# Mutating a nanobody against a bacterial globin

Target, a globin from an Alphaproteobacteria bacterium: MTIMSVQGENILESLELVSEAQGDLTEPVYAILFDAHPELEPLFALDTDGGVRGSMLQYALECIMDYIGDRTLVTNFVSSSRYVHHGYGVPEHDFDDFFVAIKQCCQATLGARWTDAMDAEWQAMLKDLSNMKGI

Starting nanobody: QVQLVESGGGLVQPRGSLRLSCAASGFTSLIIGMSWYRQAPGKEREMVSTIRERRDRTNYSDSVKGRFTISRDNAKNTVYLHMNSLKPEDTAVYYCNAQGFRGSPWGQGTQVTVSS

In silico complex, binder last:
Amino acid sequence: MTIMSVQGENILESLELVSEAQGDLTEPVYAILFDAHPELEPLFALDTDGGVRGSMLQYALECIMDYIGDRTLVTNFVSSSRYVHHGYGVPEHDFDDFFVAIKQCCQATLGARWTDAMDAEWQAMLKDLSNMKGI
Amino acid sequence: QVQLVESGGGLVQPRGSLRLSCAASGFTSLIIGMSWYRQAPGKEREMVSTIRERRDRTNYSDSVKGRFTISRDNAKNTVYLHMNSLKPEDTAVYYCNAQGFRGSPWGQGTQVTVSS
């Protein structure tokens, strides 16, 4: 089992390449999320300037950055993000779809530069994040 | 939403030393790496050194290896460039850059002049 052994170097490399190619990930991530989960889009009807969407993306990225760092705060970040989504009426499992949308955005951005090692590490991280806060 | 402020530039003699500082403020948790670039008059901006915010990996251009050192003070959200054995060819405006996902801001730059 590799969950505790995810090194994160391939995730970090993918994020470095994505940040070079994209200025702001908000629009492409939410386009992917709403394409896969159109029932979520009405929840953002009052977010006319994108501020809520931007803040939620920022929180999810902070979870990822902590995970590939020292993992001292990631459980609290994940719990807080799930709690905020619950306050908007979004089921907690739909928060995990947000991490999936971020991975898919990175993969789409990199195209041929997306490696099997990146995919495997991202998948392992997403599985670990989905198990945080116990189930 | 990240702001960068460089400082520490100035006039220095050949073989001298300088320490540049780049203080970051704002939402610094999303910075993936910090870099120093430089631009001499009439030349393209070029990478000098990089440091990752996580897993502390550093890189240097060939022109500065062994002479320049990049470091970070996490408590101050500040990245330093320690420049030793300075040459007239190091004369440039030095810029700090923060690589992130909500834009990649630049500082306003600090002038380094190595007199001949």

The site was mostly helical. The target's Leu15, Leu25, Leu57, Leu61 and Met65 offered a hydrophobic surface, accompanied by acidic residues including Glu9, Glu16, Glu20, Asp24 and Glu62.

All structures and binding effects here were computed, not observed. Each round started from the baseline, the best design so far. Numbering is sequential along each chain and follows no antibody scheme.

## Round 1: R102L

Predicted binding improved after R102L. In the binder's CDR3 loop, Arg102 had formed a salt bridge with target Asp24 and a hydrogen bond to the backbone of target Gly54. Leucine instead nestled against the target's Leu57, Gln58 and Leu61, suggesting that burying nonpolar surface was worth more than those polar links. The mutation was kept.

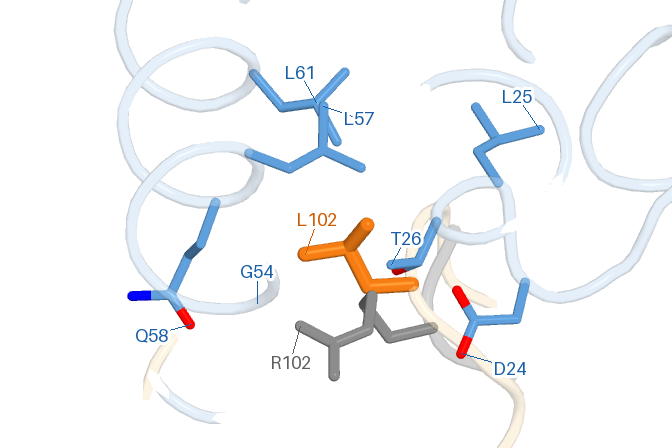
R102L near target Asp24, Leu57, Gln58 and Leu61, with the old side chain gray, the new one orange and target residues blue. Throughout, dashed lines are the polar contacts of just the one model drawn; the text goes by what most predictions agree on, which may be fewer bonds.

## Round 2: F101L

In the model, F101L proved favorable to binding and joined the baseline. Both side chains touched target Leu15, Leu61 and Met65, and a backbone hydrogen bond to target Leu25 persisted. Leucine traded packing against target Ser19 for Leu25, while binder Ser29 and Gly103 gained hydrogen bonds. The smaller side chain may have fitted this hydrophobic patch more comfortably.

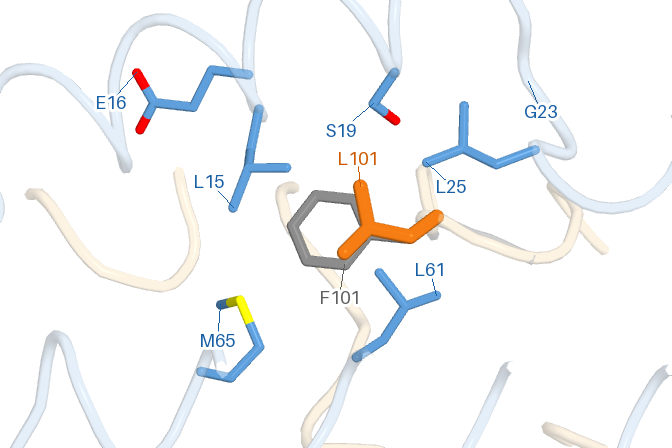
F101L among target Leu15, Ser19, Leu25, Leu61 and Met65.

## Round 3: R52K and S104N

The binder bearing R52K and S104N outperformed the baseline in the predictions, and both were retained. In CDR2, Lys52 preserved the salt bridge to target Glu20 but lost arginine's packing against Glu16. Binder position 104 only grazed target Gly23 before and after. These contacts did not explain the gain.

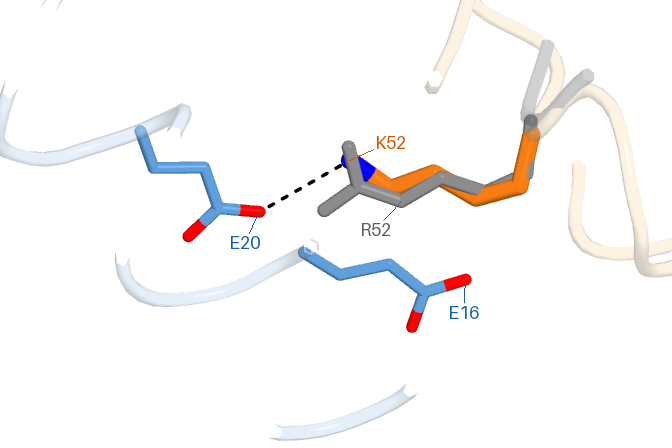
R52K beside target Glu16 and Glu20.

## Round 4: I32V and E53L

Carrying I32V and E53L, the nanobody was predicted to bind more strongly, and became the baseline. Val32 in CDR1 rested against target Glu16 as isoleucine had, and binder position 53 made no lasting contact either way. Binder Lys52 switched its salt bridge from target Glu20 to Glu16, and binder Asn104 gained a hydrogen bond to the backbone of target Ser19. Removing a negative charge near an acidic surface may have helped, but neither mutation was tested alone.

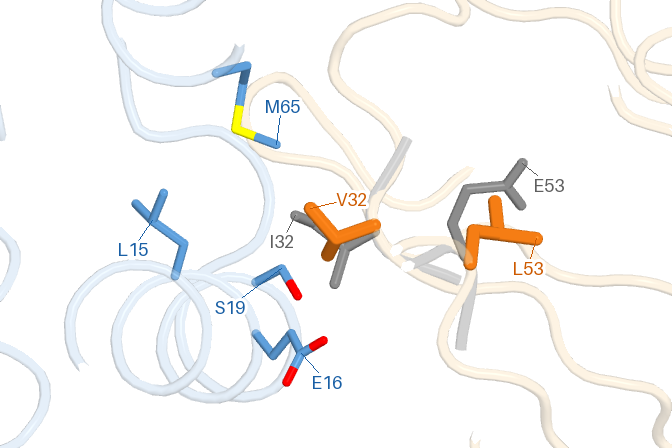
I32V and E53L, with target Leu15, Glu16, Ser19 and Met65.

## Round 5: L101F

The reversion L101F weakened predicted affinity and was dropped. Phenylalanine kept leucine's contacts and added target Ser19, while binder Lys52 lost its salt bridge to target Glu16. As in round 2, leucine was preferred: touching more of the target need not mean fitting it better.

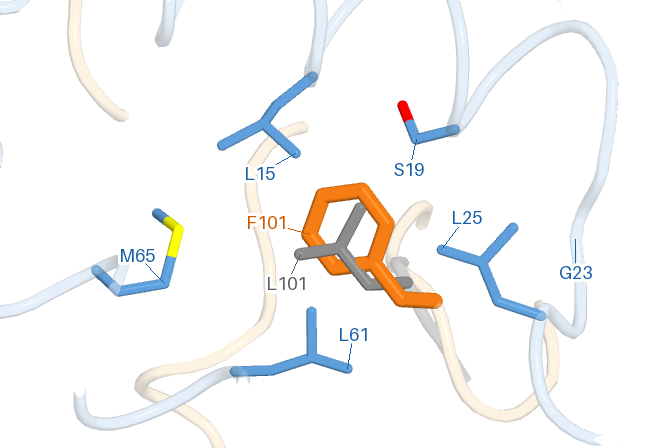
L101F among target Leu15, Ser19, Leu25 and Leu61.

## Round 6: R55N and G100T

The computed affinity with R55N and G100T trailed that of the baseline, so both were discarded. Arg55 in CDR2 had formed salt bridges with target Glu9 and Glu16 and leaned on Leu12; the short, neutral asparagine held none of them. Thr100 in CDR3 gained a backbone hydrogen bond to target Ser19. Losing arginine's contacts was a plausible cost, although threonine could also have been responsible.

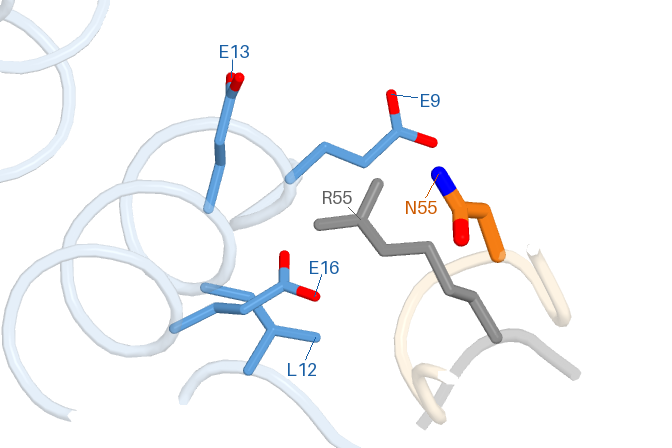
R55N near target Glu9, Leu12 and Glu16.

## Round 7: L102Y

Modelled binding fell after L102Y, and leucine stayed. Tyrosine touched target Gly54 and hydrogen-bonded to its backbone, much as the original arginine had, but gave up target Leu57, Gln58 and Leu61. Its long, rigid side chain apparently could not settle where leucine sat.

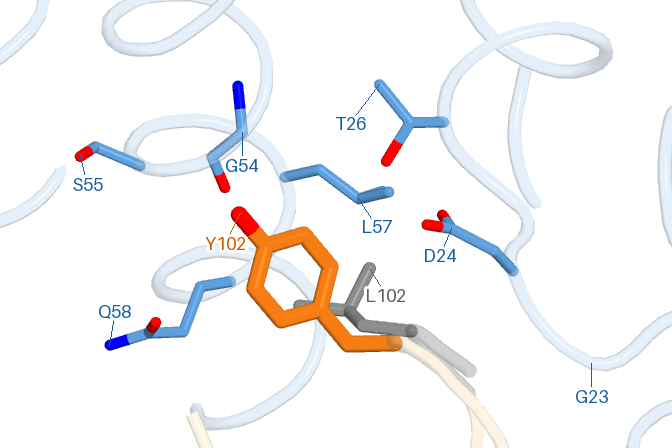
L102Y near target Gly54, Leu57 and Gln58.

## Round 8: L30V and R55W

Placed in the baseline, L30V and R55W were unfavorable to predicted binding and were set aside. Leu30 in CDR1 had spanned target Gln58, Leu61 and Glu62, whereas the shorter valine reached only Leu61. Binder Trp55 lay against target Glu9 and Leu12 but could not form arginine's salt bridges. Either loss could have mattered.

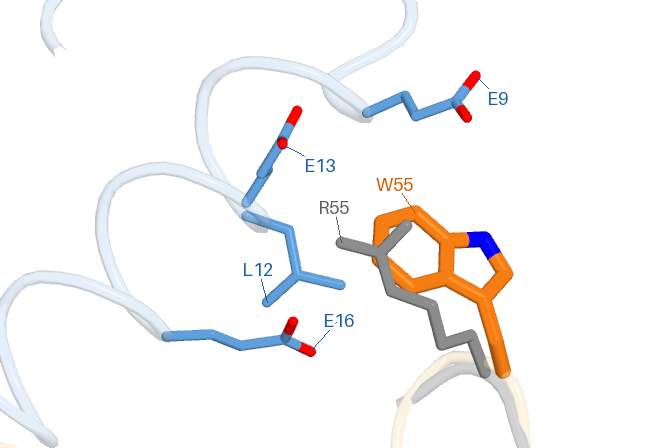
R55W near target Glu9, Leu12 and Glu16.

## Round 9: R55Q and G100E

The binder bearing R55Q and G100E was predicted to perform like the baseline, which stood. Binder Gln55 replaced arginine's contacts with a hydrogen bond to target Glu9, and binder Glu100 remained at the fringe of the interface. The binder's Leu53 and Arg54 picked up packing with target Leu12 and Glu9, respectively, perhaps compensating. Arg55 was therefore replaceable in at least this setting.

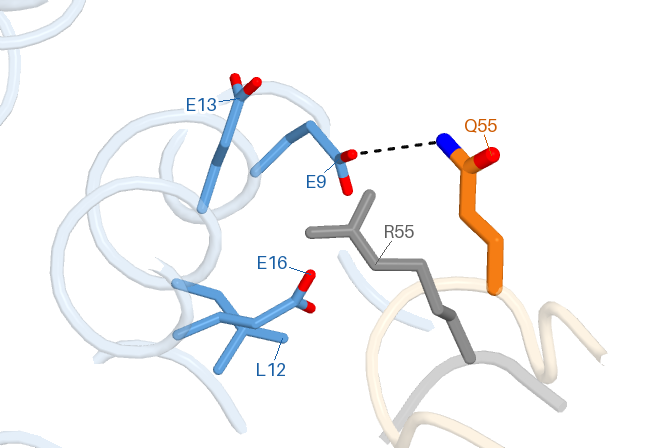
R55Q near target Glu9, Leu12 and Glu16.

## Round 10: R55K and L102Y

With R55K and L102Y, the nanobody was expected to be a weaker binder, and neither was kept. Binder Lys55 retained the salt bridge to target Glu9 but lost Glu16 and Leu12. Tyrosine again left the hydrophobic patch for target Gly54, and binder Leu101 lost its backbone bond to target Leu25. Given round 7, tyrosine alone could have accounted for the decline.

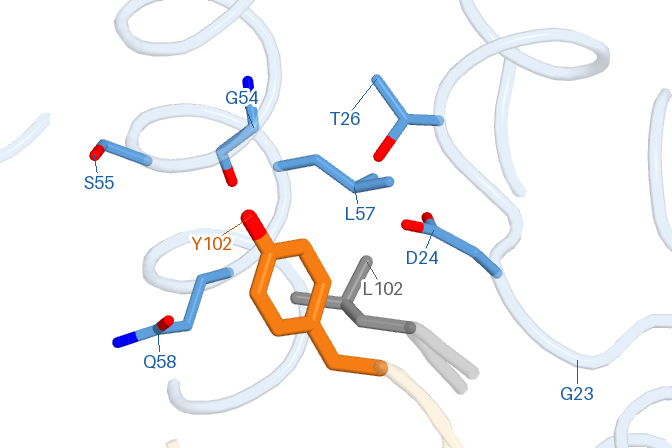
L102Y with target Asp24, Gly54, Leu57 and Gln58.

## Round 11: F27Y and L102Q

Together, F27Y and L102Q left predicted affinity about as it was and were not adopted. Tyr27 in CDR1 only brushed target Gln58, where phenylalanine had packed. Binder Gln102 hydrogen-bonded to target Thr26 and the Gly54 backbone while still lying against Gln58 and Leu61. Preserving that packing may explain why a polar residue was tolerated.

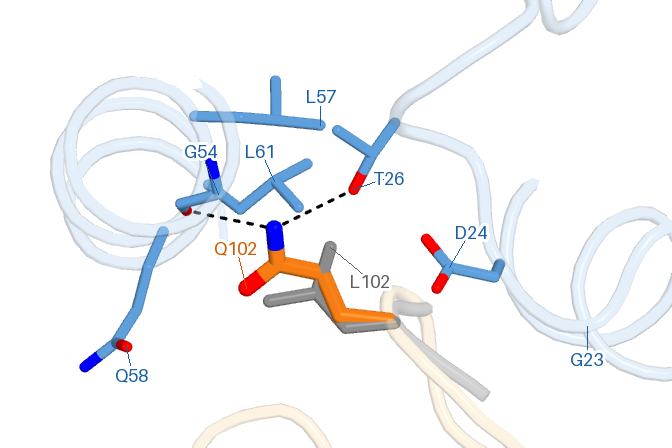
L102Q among target Thr26, Gly54, Gln58 and Leu61.

## Round 12: K52R

The computed affinity with K52R roughly equalled the baseline's, so lysine remained. Arginine kept the contacts with target Glu16 and added a salt bridge to Glu20. Exposed salt bridges often yield little, because water already solvates the charges well. The tie hinted that S104N contributed in round 3, though the background had since changed.

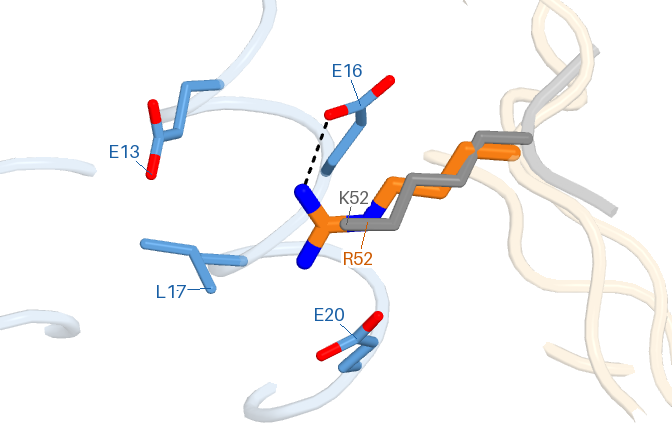
K52R beside target Glu16 and Glu20.

## Round 13: Q99N

Predicted binding was essentially unchanged after Q99N, which was not carried forward. Both amides merely skimmed target Ser19 and Glu20, so shortening this CDR3 side chain presumably had little to disturb.

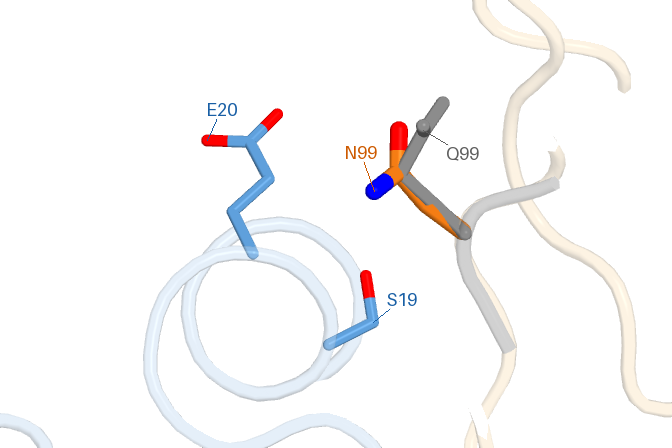
Q99N near target Ser19 and Glu20.

## Round 14: L30M and G103S

L30M with G103S was unfavorable to modelled binding, and the baseline held. Binder Met30 kept target Leu61 and Glu62 but exchanged Gln58 for Met65. Binder Ser103 gained a backbone hydrogen bond with target Gly23. The cost may have come from the shifted packing or from losing glycine's flexibility.

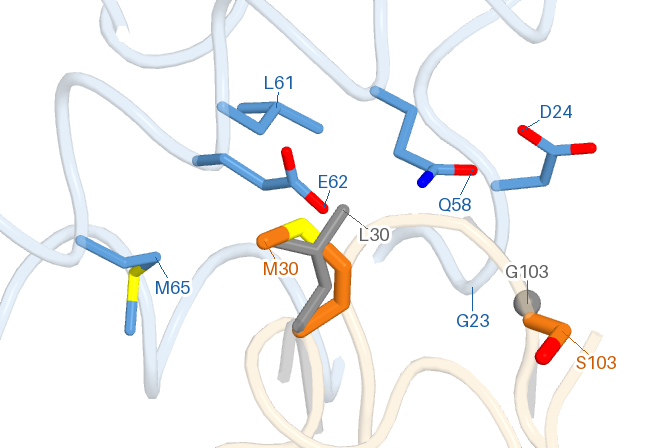
L30M and G103S, with target Gly23, Gln58, Leu61, Glu62 and Met65.

## Round 15: G100T and L102I

The binder bearing G100T and L102I underperformed the baseline in the predictions and was dropped. Binder Thr100 hardly reached the target, and Ile102 made only glancing contact with target Leu57 and Leu61. Isoleucine branches closer to the backbone than leucine, so shape may have mattered beyond hydrophobicity, although threonine's share was unresolved.

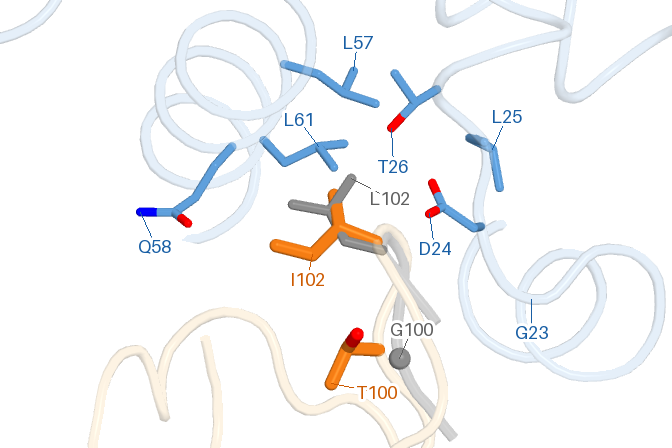
G100T and L102I, with target Gly23, Leu57, Gln58 and Leu61.

## Round 16: S29N and L102H

Carrying S29N and L102H, the nanobody was predicted to bind more weakly, and both were rejected. Asn29 in CDR1 touched target Glu62 without serine's hydrogen bond. Binder His102 hydrogen-bonded to target Thr26 and the Gly54 backbone, like glutamine earlier, but lost the packing against Leu57, Gln58 and Leu61. Either change could have been costly.

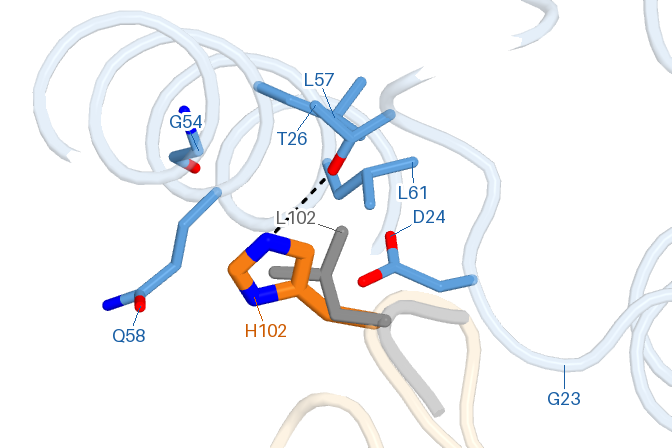
L102H near target Thr26, Gly54, Gln58 and Leu61.

## The resulting design

The best design emerged in round 4 and carried I32V, R52K, E53L, F101L, R102L and S104N. It was predicted to bind far better than the starting nanobody, with a confidently modelled interface.

Final sequence: QVQLVESGGGLVQPRGSLRLSCAASGFTSLIVGMSWYRQAPGKEREMVSTIKLRRDRTNYSDSVKGRFTISRDNAKNTVYLHMNSLKPEDTAVYYCNAQGLLGNPWGQGTQVTVSS

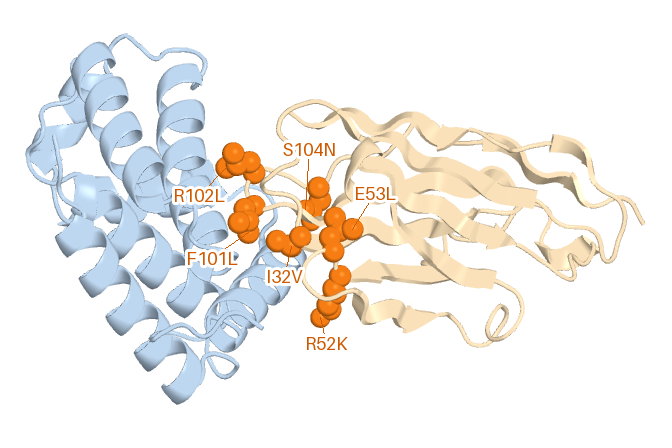
The final complex, with the target pale blue, the binder pale orange and the mutated side chains as orange spheres.

## What this target wants

The predictions favored leucine at binder positions 101 and 102, together covering target Leu15, Leu25, Leu57, Gln58 and Leu61. In CDR1, the best design kept Phe27 and Leu30 against target Gln58, with Ser29 hydrogen-bonded to target Glu62. In CDR2, Lys52 and Arg55 met the acidic helix bearing target Glu9 and Glu16. Arginine served about equally at binder position 52, and glutamine was tolerated at 55 alongside G100E.

The predictions disfavored phenylalanine at binder position 101 and residues at 102 that surrendered packing against target Gln58 and Leu61, even for new hydrogen bonds. Replacing binder Leu30 or introducing Thr100 also looked unpromising, though these were tried only alongside other mutations. Overall, well-fitted aliphatic side chains in CDR3 were favored over added bulk or extra polar contacts.